# Docking a Minibinder on an Lrp/AsnC-Family Regulator

## The starting complex

The target is an Lrp/AsnC-family transcriptional regulator from Tetrasphaera, perhaps only one domain of it. Proteins of this family bind DNA and control transcription. The binder is a minibinder of 86 residues.

Target sequence: MEDLDRELVRLLRADGRMSFTDLGKAVGLSTSAVHQRVRRLEERGVILGYAARVAYDQIGAPLTAFIEVTPFDQSAPDDVPEKLRGVPEIEACYSVAGDANYLLKARVATPGQLEELLGRIRVTANVSTHTTIALSTPWE

Starting binder sequence: DAEARRRLAELDRLYDRFSDLYDRDLREPGAVPLAELRAAYRAVARALRRFRRAAGPDPPGYFPNPQTYDGYRETIAEGRRYLEER

Every structure and every effect described here comes from a structure prediction model's view of the interface, and none has been tested by experiment.

In the modelled complex, the binder lays two helices and a loop against the target. On helix 1, Asp12 forms a salt bridge with target Arg39, and Asp16 forms one with target Arg40. Tyr15 rests on target Ser32, His35 and Gln36, while Ser19 and Asp23 form hydrogen bonds further along, to Ser32 and Gln36 and to Ser30. The loop sets Asn65 against target Tyr50. Helix 3 runs from Gln67, beside target Arg17, past Tyr72 at His35, to Glu74 and Glu78, which hydrogen-bond near target Thr21 and Thr31. Each step below swaps one or more binder residues in the incumbent, the best design so far.

## Where the loop meets helix 3

The first step is Gln67→Asn, at the start of helix 3. Gln67 lies against target Arg17 and forms no hydrogen bond. The swap, within the binding region of the binder, is predicted to favor binding to the target, and Asn67 is carried forward. Its side chain now hydrogen-bonds to the backbone of target Arg17 and Met18. Both residues carry an amide, so the shorter reach of Asn probably suits this spot better.

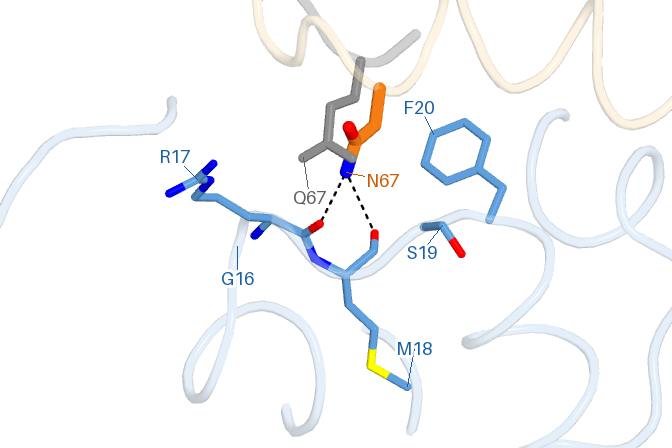
Gln67→Asn in close-up, with the old side chain in gray, the new one in orange and target residues Gly16, Arg17, Met18, Ser19 and Phe20 in blue. Only one of the repeated predictions is pictured each time, with dashes for its possible hydrogen bonds; the discussion ignores those that don't recur across predictions.

The next step combines Pro64→Tyr, Asn67→Val and Glu78→Thr. Pro64, in the loop, leans on target Glu42 and Tyr50; Asn67 holds the backbone of Arg17 and Met18; Glu78 hydrogen-bonds to Thr31. The predicted outcome of this trio for engagement of the target is a large loss, and the incumbent stays. The model settles on no placement it trusts, so there are no new contacts to read. Val67 cannot offer the side-chain hydrogen bonds of Asn, which may contribute, but the three swaps cannot be separated.

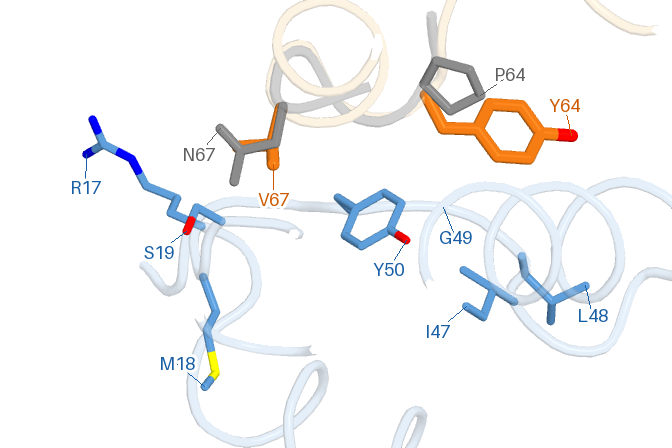
Pro64→Tyr and Asn67→Val in close-up, with target residues Arg17, Met18, Ser19, Ile47, Leu48, Gly49 and Tyr50.

## The inward face of helix 3

Now Thr75→Val is tried alone. Thr75 touches target Ser32 and hydrogen-bonds to its backbone. The binder bearing Val75 is predicted to engage the target less tightly than the incumbent does, so Thr75 remains. Val75 rests on target Thr31 and Ser32 but makes no hydrogen bond, and binder Ser19 loses its own hydrogen bond to Ser32. The two side chains are similar in size, so the missing hydroxyl is the likely cause.

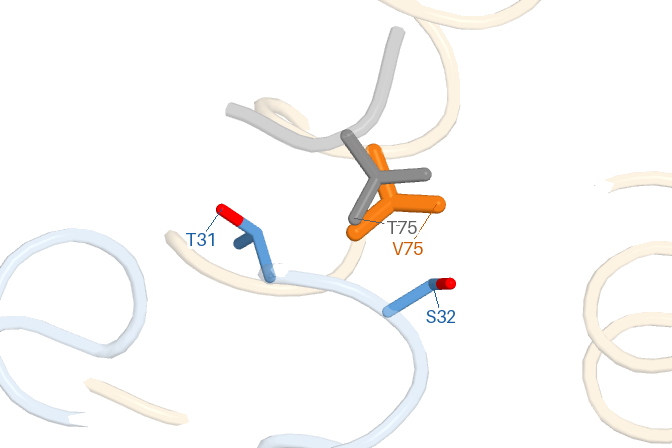
Thr75→Val in close-up, with target residues Thr31 and Ser32.

The next step pairs Tyr72→Ala with Glu74→Lys. Tyr72 lies against target His35, and Glu74 hydrogen-bonds to the side chain and backbone of target Thr21. Relative to the incumbent, predicted binding deteriorates sharply, and neither swap is kept. Again the model gives no pose worth interpreting. Ala removes the aromatic ring and Lys reverses a charge; either could matter, and the pair does not show which.

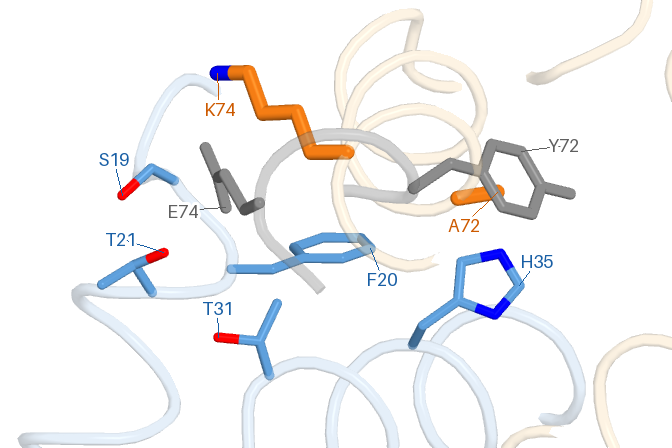
Tyr72→Ala and Glu74→Lys in close-up, with target residues Ser19, Phe20, Thr21, Thr31 and His35.

Tyr72→Phe and Glu78→Gln come next. Tyr72 sits on target His35, and Glu78 hydrogen-bonds to target Thr31. This variant is predicted to engage the target about as strongly as the incumbent does, and it is not carried forward. Phe72 still covers His35, and Gln78 still hydrogen-bonds to Thr31. The likely reason is that each swap keeps the essential character of the old side chain: an aromatic ring at 72, a long polar chain at 78.

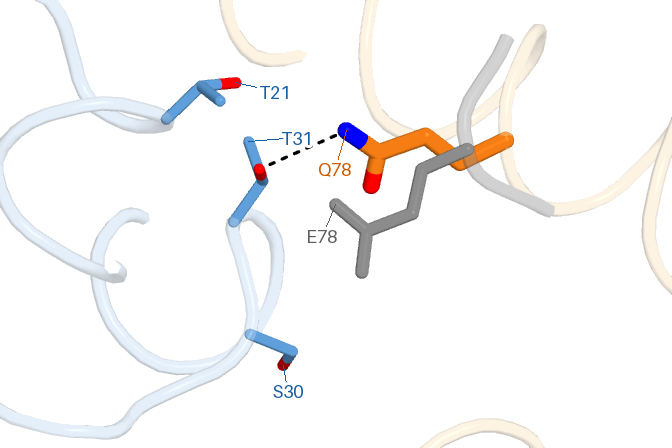
Glu78→Gln in close-up, with target residues Thr21, Ser30 and Thr31.

A triple step follows: Gly71→Asn, Tyr72→Ser and Glu78→Asn. Gly71 only grazes target Phe20, Thr31 and His35, while Tyr72 and Glu78 keep their contacts with His35 and Thr31. Within the binding region of the binder, these swaps together are predicted to disfavor binding strongly, and the incumbent stands. No reliable pose emerges to explain it. Ser72 has no ring to lay on His35, but Asn71 and Asn78 change at the same time.

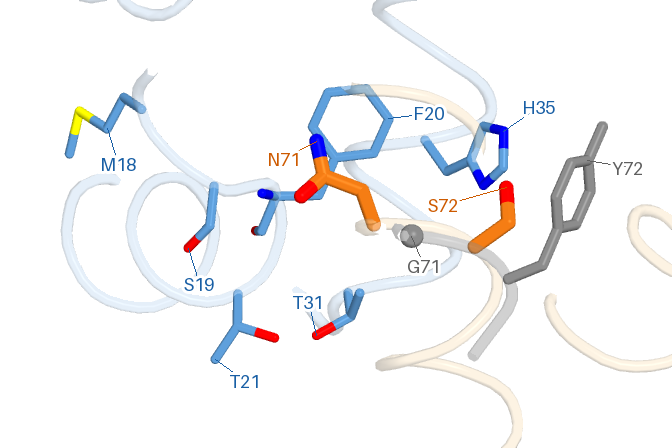
Gly71→Asn and Tyr72→Ser in close-up, laid onto the earlier design's pose, with target residues Met18, Ser19, Phe20, Thr21, Thr31 and His35.

Glu78→Gln is then tried by itself, with Glu78 again starting from its hydrogen bond to target Thr31. The predicted outcome for engagement of the target is essentially no change, and Glu78 stays. Gln78 hydrogen-bonds to both Thr21 and Thr31, while binder Glu74 loses its hydrogen bond to the backbone of Thr21. The negative charge at 78 therefore seems dispensable as long as a long polar side chain remains.

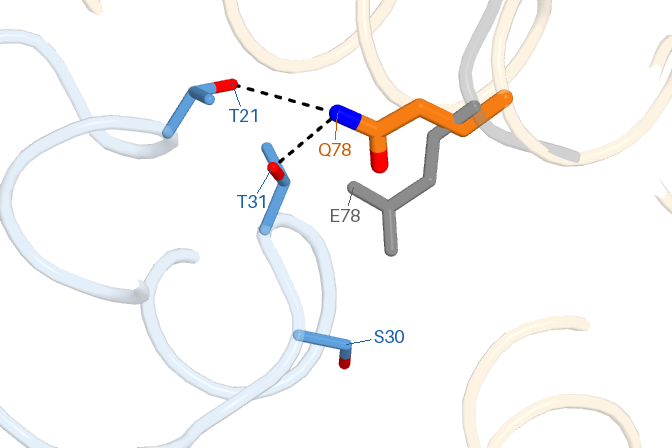
Glu78→Gln in close-up, with target residues Thr21, Ser30 and Thr31.

## Both helices around His35 and Arg39

This step joins Asp12→Asn, Thr68→Ser and Tyr72→Phe. Asp12 packs against target Arg39 and forms a salt bridge with it; Thr68 touches Phe20 and His35; Tyr72 covers His35. The binder bearing all three is predicted to engage the target more tightly than the incumbent does, and all three are carried forward. Asn12 keeps its hold on Arg39 through a hydrogen bond, Ser68 adds a backbone hydrogen bond to His35, and Phe72 stays on the same histidine. That extra hydrogen bond may help, but no single swap can claim the gain.

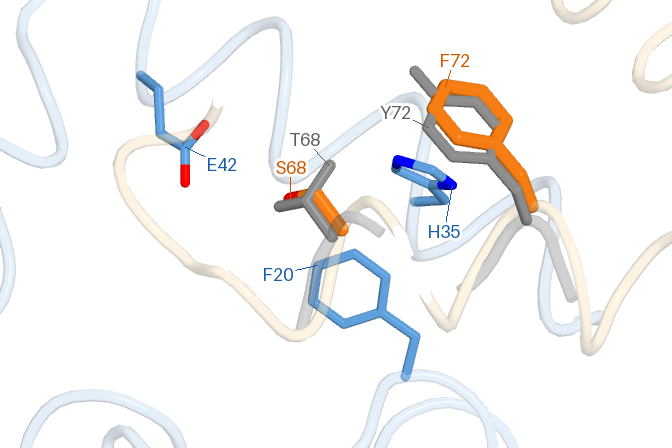
Thr68→Ser and Tyr72→Phe in close-up, with target residues Phe20, His35 and Glu42.

Next is Glu74→Thr. Glu74 hydrogen-bonds to target Thr21. Relative to the incumbent, predicted binding persists nearly unchanged, and Glu74 is retained. Thr74 gives up that hydrogen bond and rests on target Thr31 instead. The new contact may offset the lost one, which suggests that the Glu74 hydrogen bond is not essential to the modelled interface.

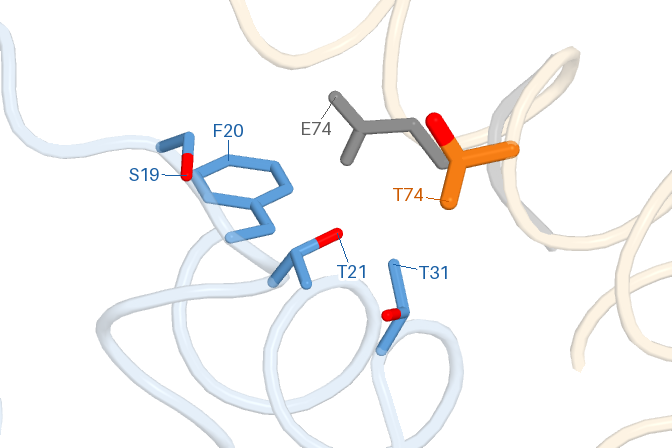
Glu74→Thr in close-up, with target residues Ser19, Phe20, Thr21 and Thr31.

## Along helix 1

Tyr15→Ile and Asp23→Gly go in together. Tyr15 lies on target Ser32 and His35 and hydrogen-bonds to His35; Asp23 hydrogen-bonds to target Ser30. This variant is predicted to engage the target far less strongly than the incumbent does, and both swaps are dropped. Ile15 still rests on His35 but loses Ser32 and the hydrogen bond, and Gly23 keeps no lasting contact. Neither new side chain has a polar group to replace what is lost, a plausible cause that the pair leaves undivided.

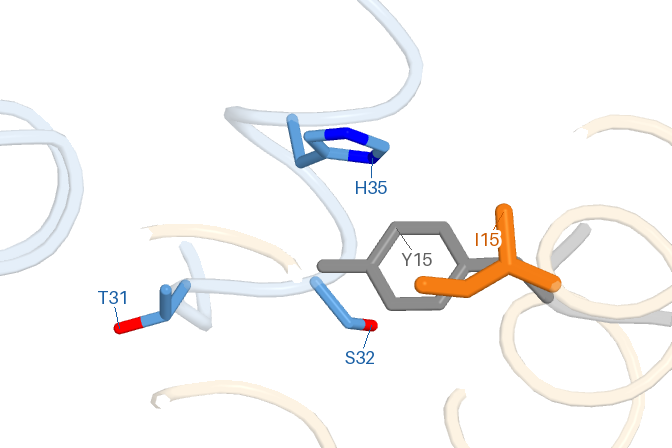
Tyr15→Ile in close-up, with target residues Thr31, Ser32 and His35.

Asn12→Ser is tested alone. Asn12 both hydrogen-bonds to target Arg39 and packs against it. Within the binding region of the binder, the swap is predicted to disfavor binding to the target, so Asn12 stays. Ser12 keeps the hydrogen bond but loses the packing. Its smaller side chain probably covers too little of the arginine.

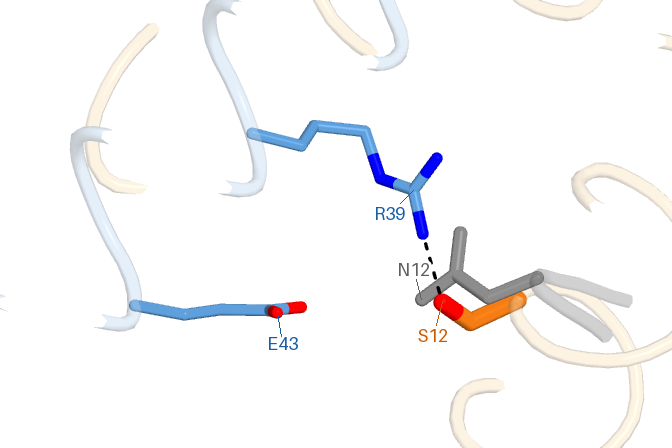
Asn12→Ser in close-up, with target residues Arg39 and Glu43.

Asp20→Asn follows. Asp20 makes only marginal contact with target Gln36. The predicted outcome for engagement of the target is no real change, and Asp20 stays. Asn20 makes the same slight contact. With so little interaction at stake, losing the charge probably matters little.

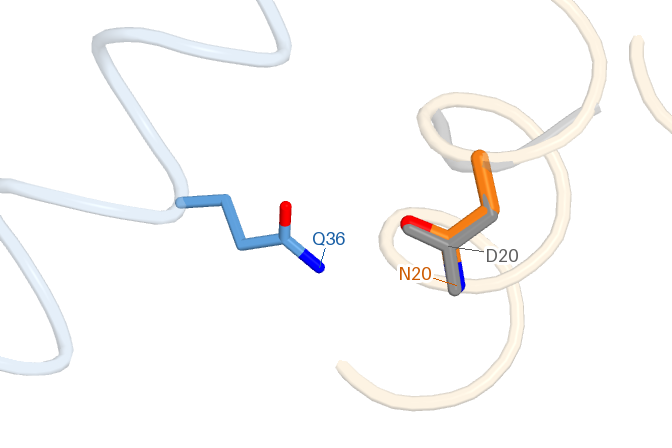
Asp20→Asn in close-up, with target residue Gln36.

## Helix 3 and the loop again

Asn67→Thr is joined with Gly71→Glu. Asn67 hydrogen-bonds to the backbone of target Arg17 and Met18, and Gly71 skims Phe20, Thr31 and His35. The binder bearing both is predicted to engage the target much less tightly than the incumbent does, and neither is kept. Thr67 holds no lasting contact, while Glu71 presses on target Ser19 and Phe20. Binder Asn12 and Tyr15 also lose their hydrogen bonds to Arg39 and His35. A bulky, charged side chain in place of glycine may crowd the interface, though the loss at 67 is mixed in.

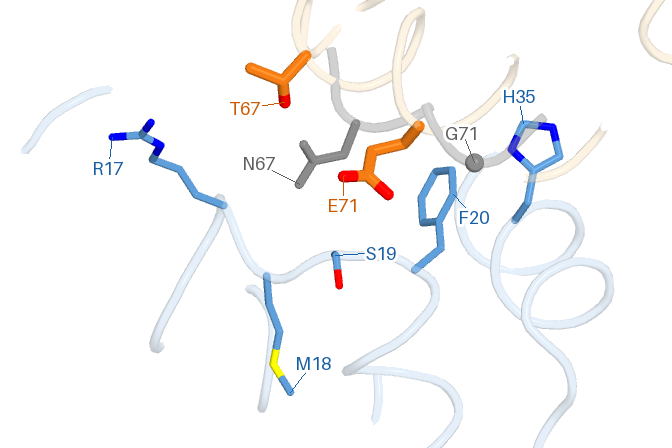
Asn67→Thr and Gly71→Glu in close-up, with target residues Arg17, Met18, Ser19, Phe20 and His35.

Pro64→Leu and Ser68→Ala come next. Pro64 leans on target Glu42 and Tyr50; Ser68 touches Phe20 and His35 and hydrogen-bonds to His35 through its backbone. Relative to the incumbent, predicted binding improves, and both swaps are carried forward. Leu64 reaches Glu42, Gly49 and Tyr50, and Ala68 keeps the backbone hydrogen bond while giving up its packing. The larger nonpolar side chain at 64 is a likely contributor, but the two swaps are not separated.

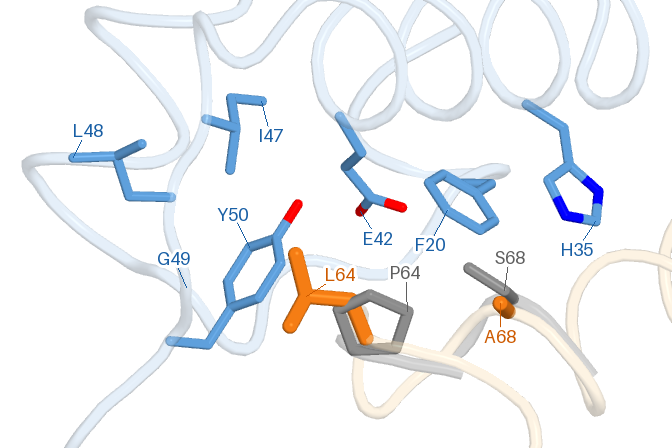
Pro64→Leu and Ser68→Ala in close-up, with target residues Phe20, His35, Glu42, Ile47, Leu48, Gly49 and Tyr50.

## Between the helices

This step takes Tyr15→Ser, Ser19→Pro and Phe72→Leu at once. Tyr15 packs on target Ser32 and His35 and hydrogen-bonds to His35; Ser19 contacts and hydrogen-bonds to Ser32 and Gln36; Phe72 lies on His35. This variant is predicted to engage the target far less strongly than the incumbent does, and all three are rejected. Ser15 just brushes His35, Pro19 touches only Ser32, and Leu72 still rests on His35. Losing the large aromatic at 15 may weigh heavily, and proline tends to disturb a helix, but the shares are unknown.

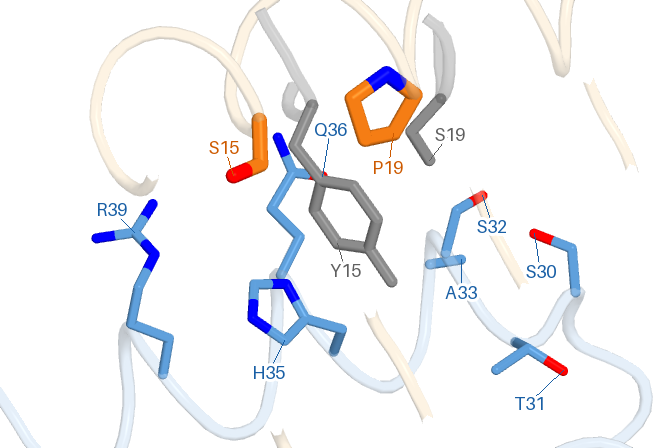
Tyr15→Ser and Ser19→Pro in close-up, with target residues Ser30, Thr31, Ser32, Ala33, His35, Gln36 and Arg39.

Asp23→Tyr and Gly71→Leu are paired next. Asp23 hydrogen-bonds to target Ser30, and Gly71 lightly meets Phe20, Thr31 and His35. Within the binding region of the binder, the pair is predicted to disfavor binding strongly, and the incumbent holds. Tyr23 now lies on Ser32, and Leu71 presses on all three of glycine's neighbors. Yet binder Tyr15 loses its packing on Ser32 and its hydrogen bond to His35. The added bulk may displace better contacts, though either swap could be responsible.

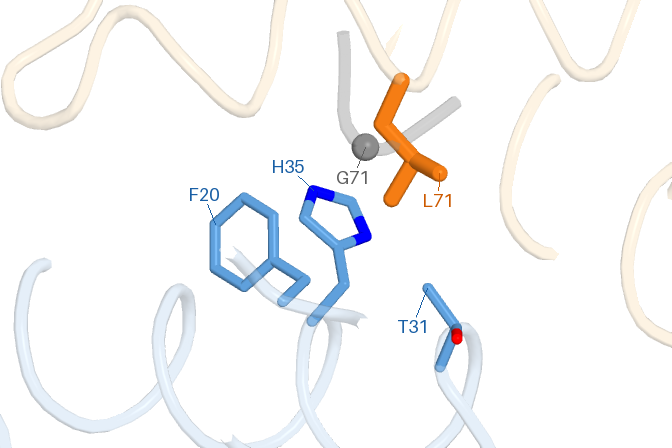
Gly71→Leu in close-up, with target residues Phe20, Thr31 and His35.

## The rim of the interface

Asn12→Trp, Leu64→Asp and Glu78→Asn are combined here. Asn12 holds target Arg39, Leu64 covers Glu42, Gly49 and Tyr50, and Glu78 hydrogen-bonds to Thr31. The predicted outcome of the trio for engagement of the target is a loss, and none is adopted. Trp12 packs on His35 and Arg39 without a hydrogen bond, Asn78 scarcely reaches Thr31, and Asp64 sits near Glu42. Two negative charges so close are likely unfavorable, but that cannot be credited with the whole effect.

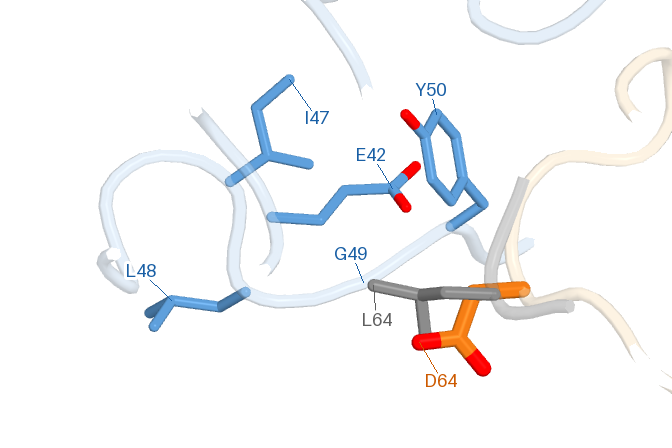
Leu64→Asp in close-up, with target residues Glu42, Ile47, Leu48, Gly49 and Tyr50.

Glu74→Phe and Glu78→Asp are then tried as a pair. Glu74 hydrogen-bonds to the side chain and backbone of target Thr21, and Glu78 to Thr31. The binder bearing both is predicted to engage the target less tightly than the incumbent does, so both glutamates remain. Phe74 has only a faint contact with Thr21, and Asp78 finds no lasting partner. Phe cannot form a side-chain hydrogen bond and Asp is shorter than Glu, so lost polar contact is a reasonable joint explanation.

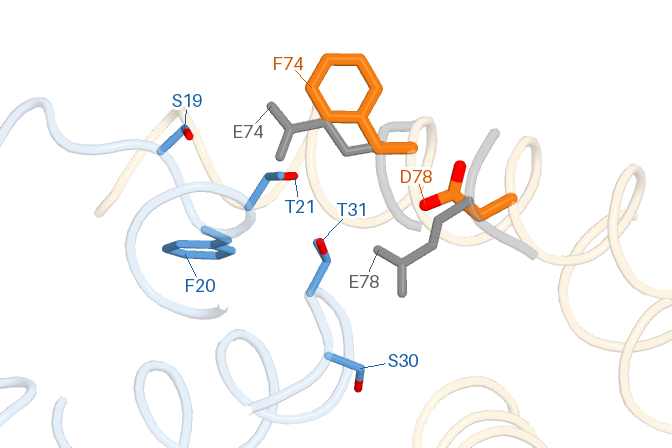
Glu74→Phe and Glu78→Asp in close-up, with target residues Ser19, Phe20, Thr21, Ser30 and Thr31.

## The best design and what the target wants

The incumbent at this point is the best design overall, and it is predicted to bind far more strongly than the start. It carries Asp12→Asn, Pro64→Leu, Gln67→Asn, Thr68→Ala and Tyr72→Phe.

Final binder sequence: DAEARRRLAELNRLYDRFSDLYDRDLREPGAVPLAELRAAYRAVARALRRFRRAAGPDPPGYFLNPNAYDGFRETIAEGRRYLEER

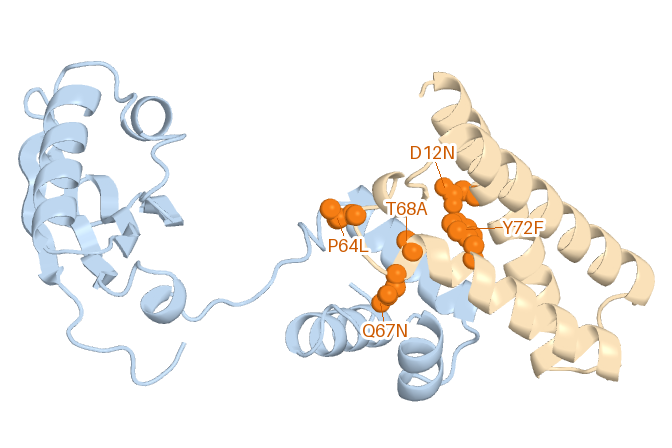
The whole final complex, with the target in pale blue, the binder in pale orange and the side chains that differ from the start shown as orange spheres.

The predictions favor a binder that matches this surface patch by patch. Near target Arg39, position 12 wants a polar side chain with enough body to pack as well as hydrogen-bond: Asn serves, and Ser alone falls short. At target Ser32, Thr75 should keep its hydroxyl, since Val alone is worse. Position 67 suits Asn, whose side chain reaches the backbone of target Arg17 and Met18.

Around target His35, aromatic residues at 15 and 72 are the safer choice. Phe and Tyr both appear acceptable at 72, while smaller or nonaromatic replacements at either position appear only in losing combinations. Position 68 tolerates a small residue, with its backbone facing His35. Position 64 seems to want a nonpolar side chain against target Tyr50, and an acid there risks repulsion from target Glu42.

At position 78, a long polar side chain is favored, with or without charge; shorter ones fail only in company, so their cost is uncertain. Position 74 is more forgiving, as Thr does about as well as Glu. Position 20 barely matters to the prediction. Gly71 is best left alone, because every larger residue tried there accompanies a large loss, though never by itself. The same caution covers Ser19 and Asp23, whose hydrogen bonds to the target are worth preserving until single swaps show otherwise.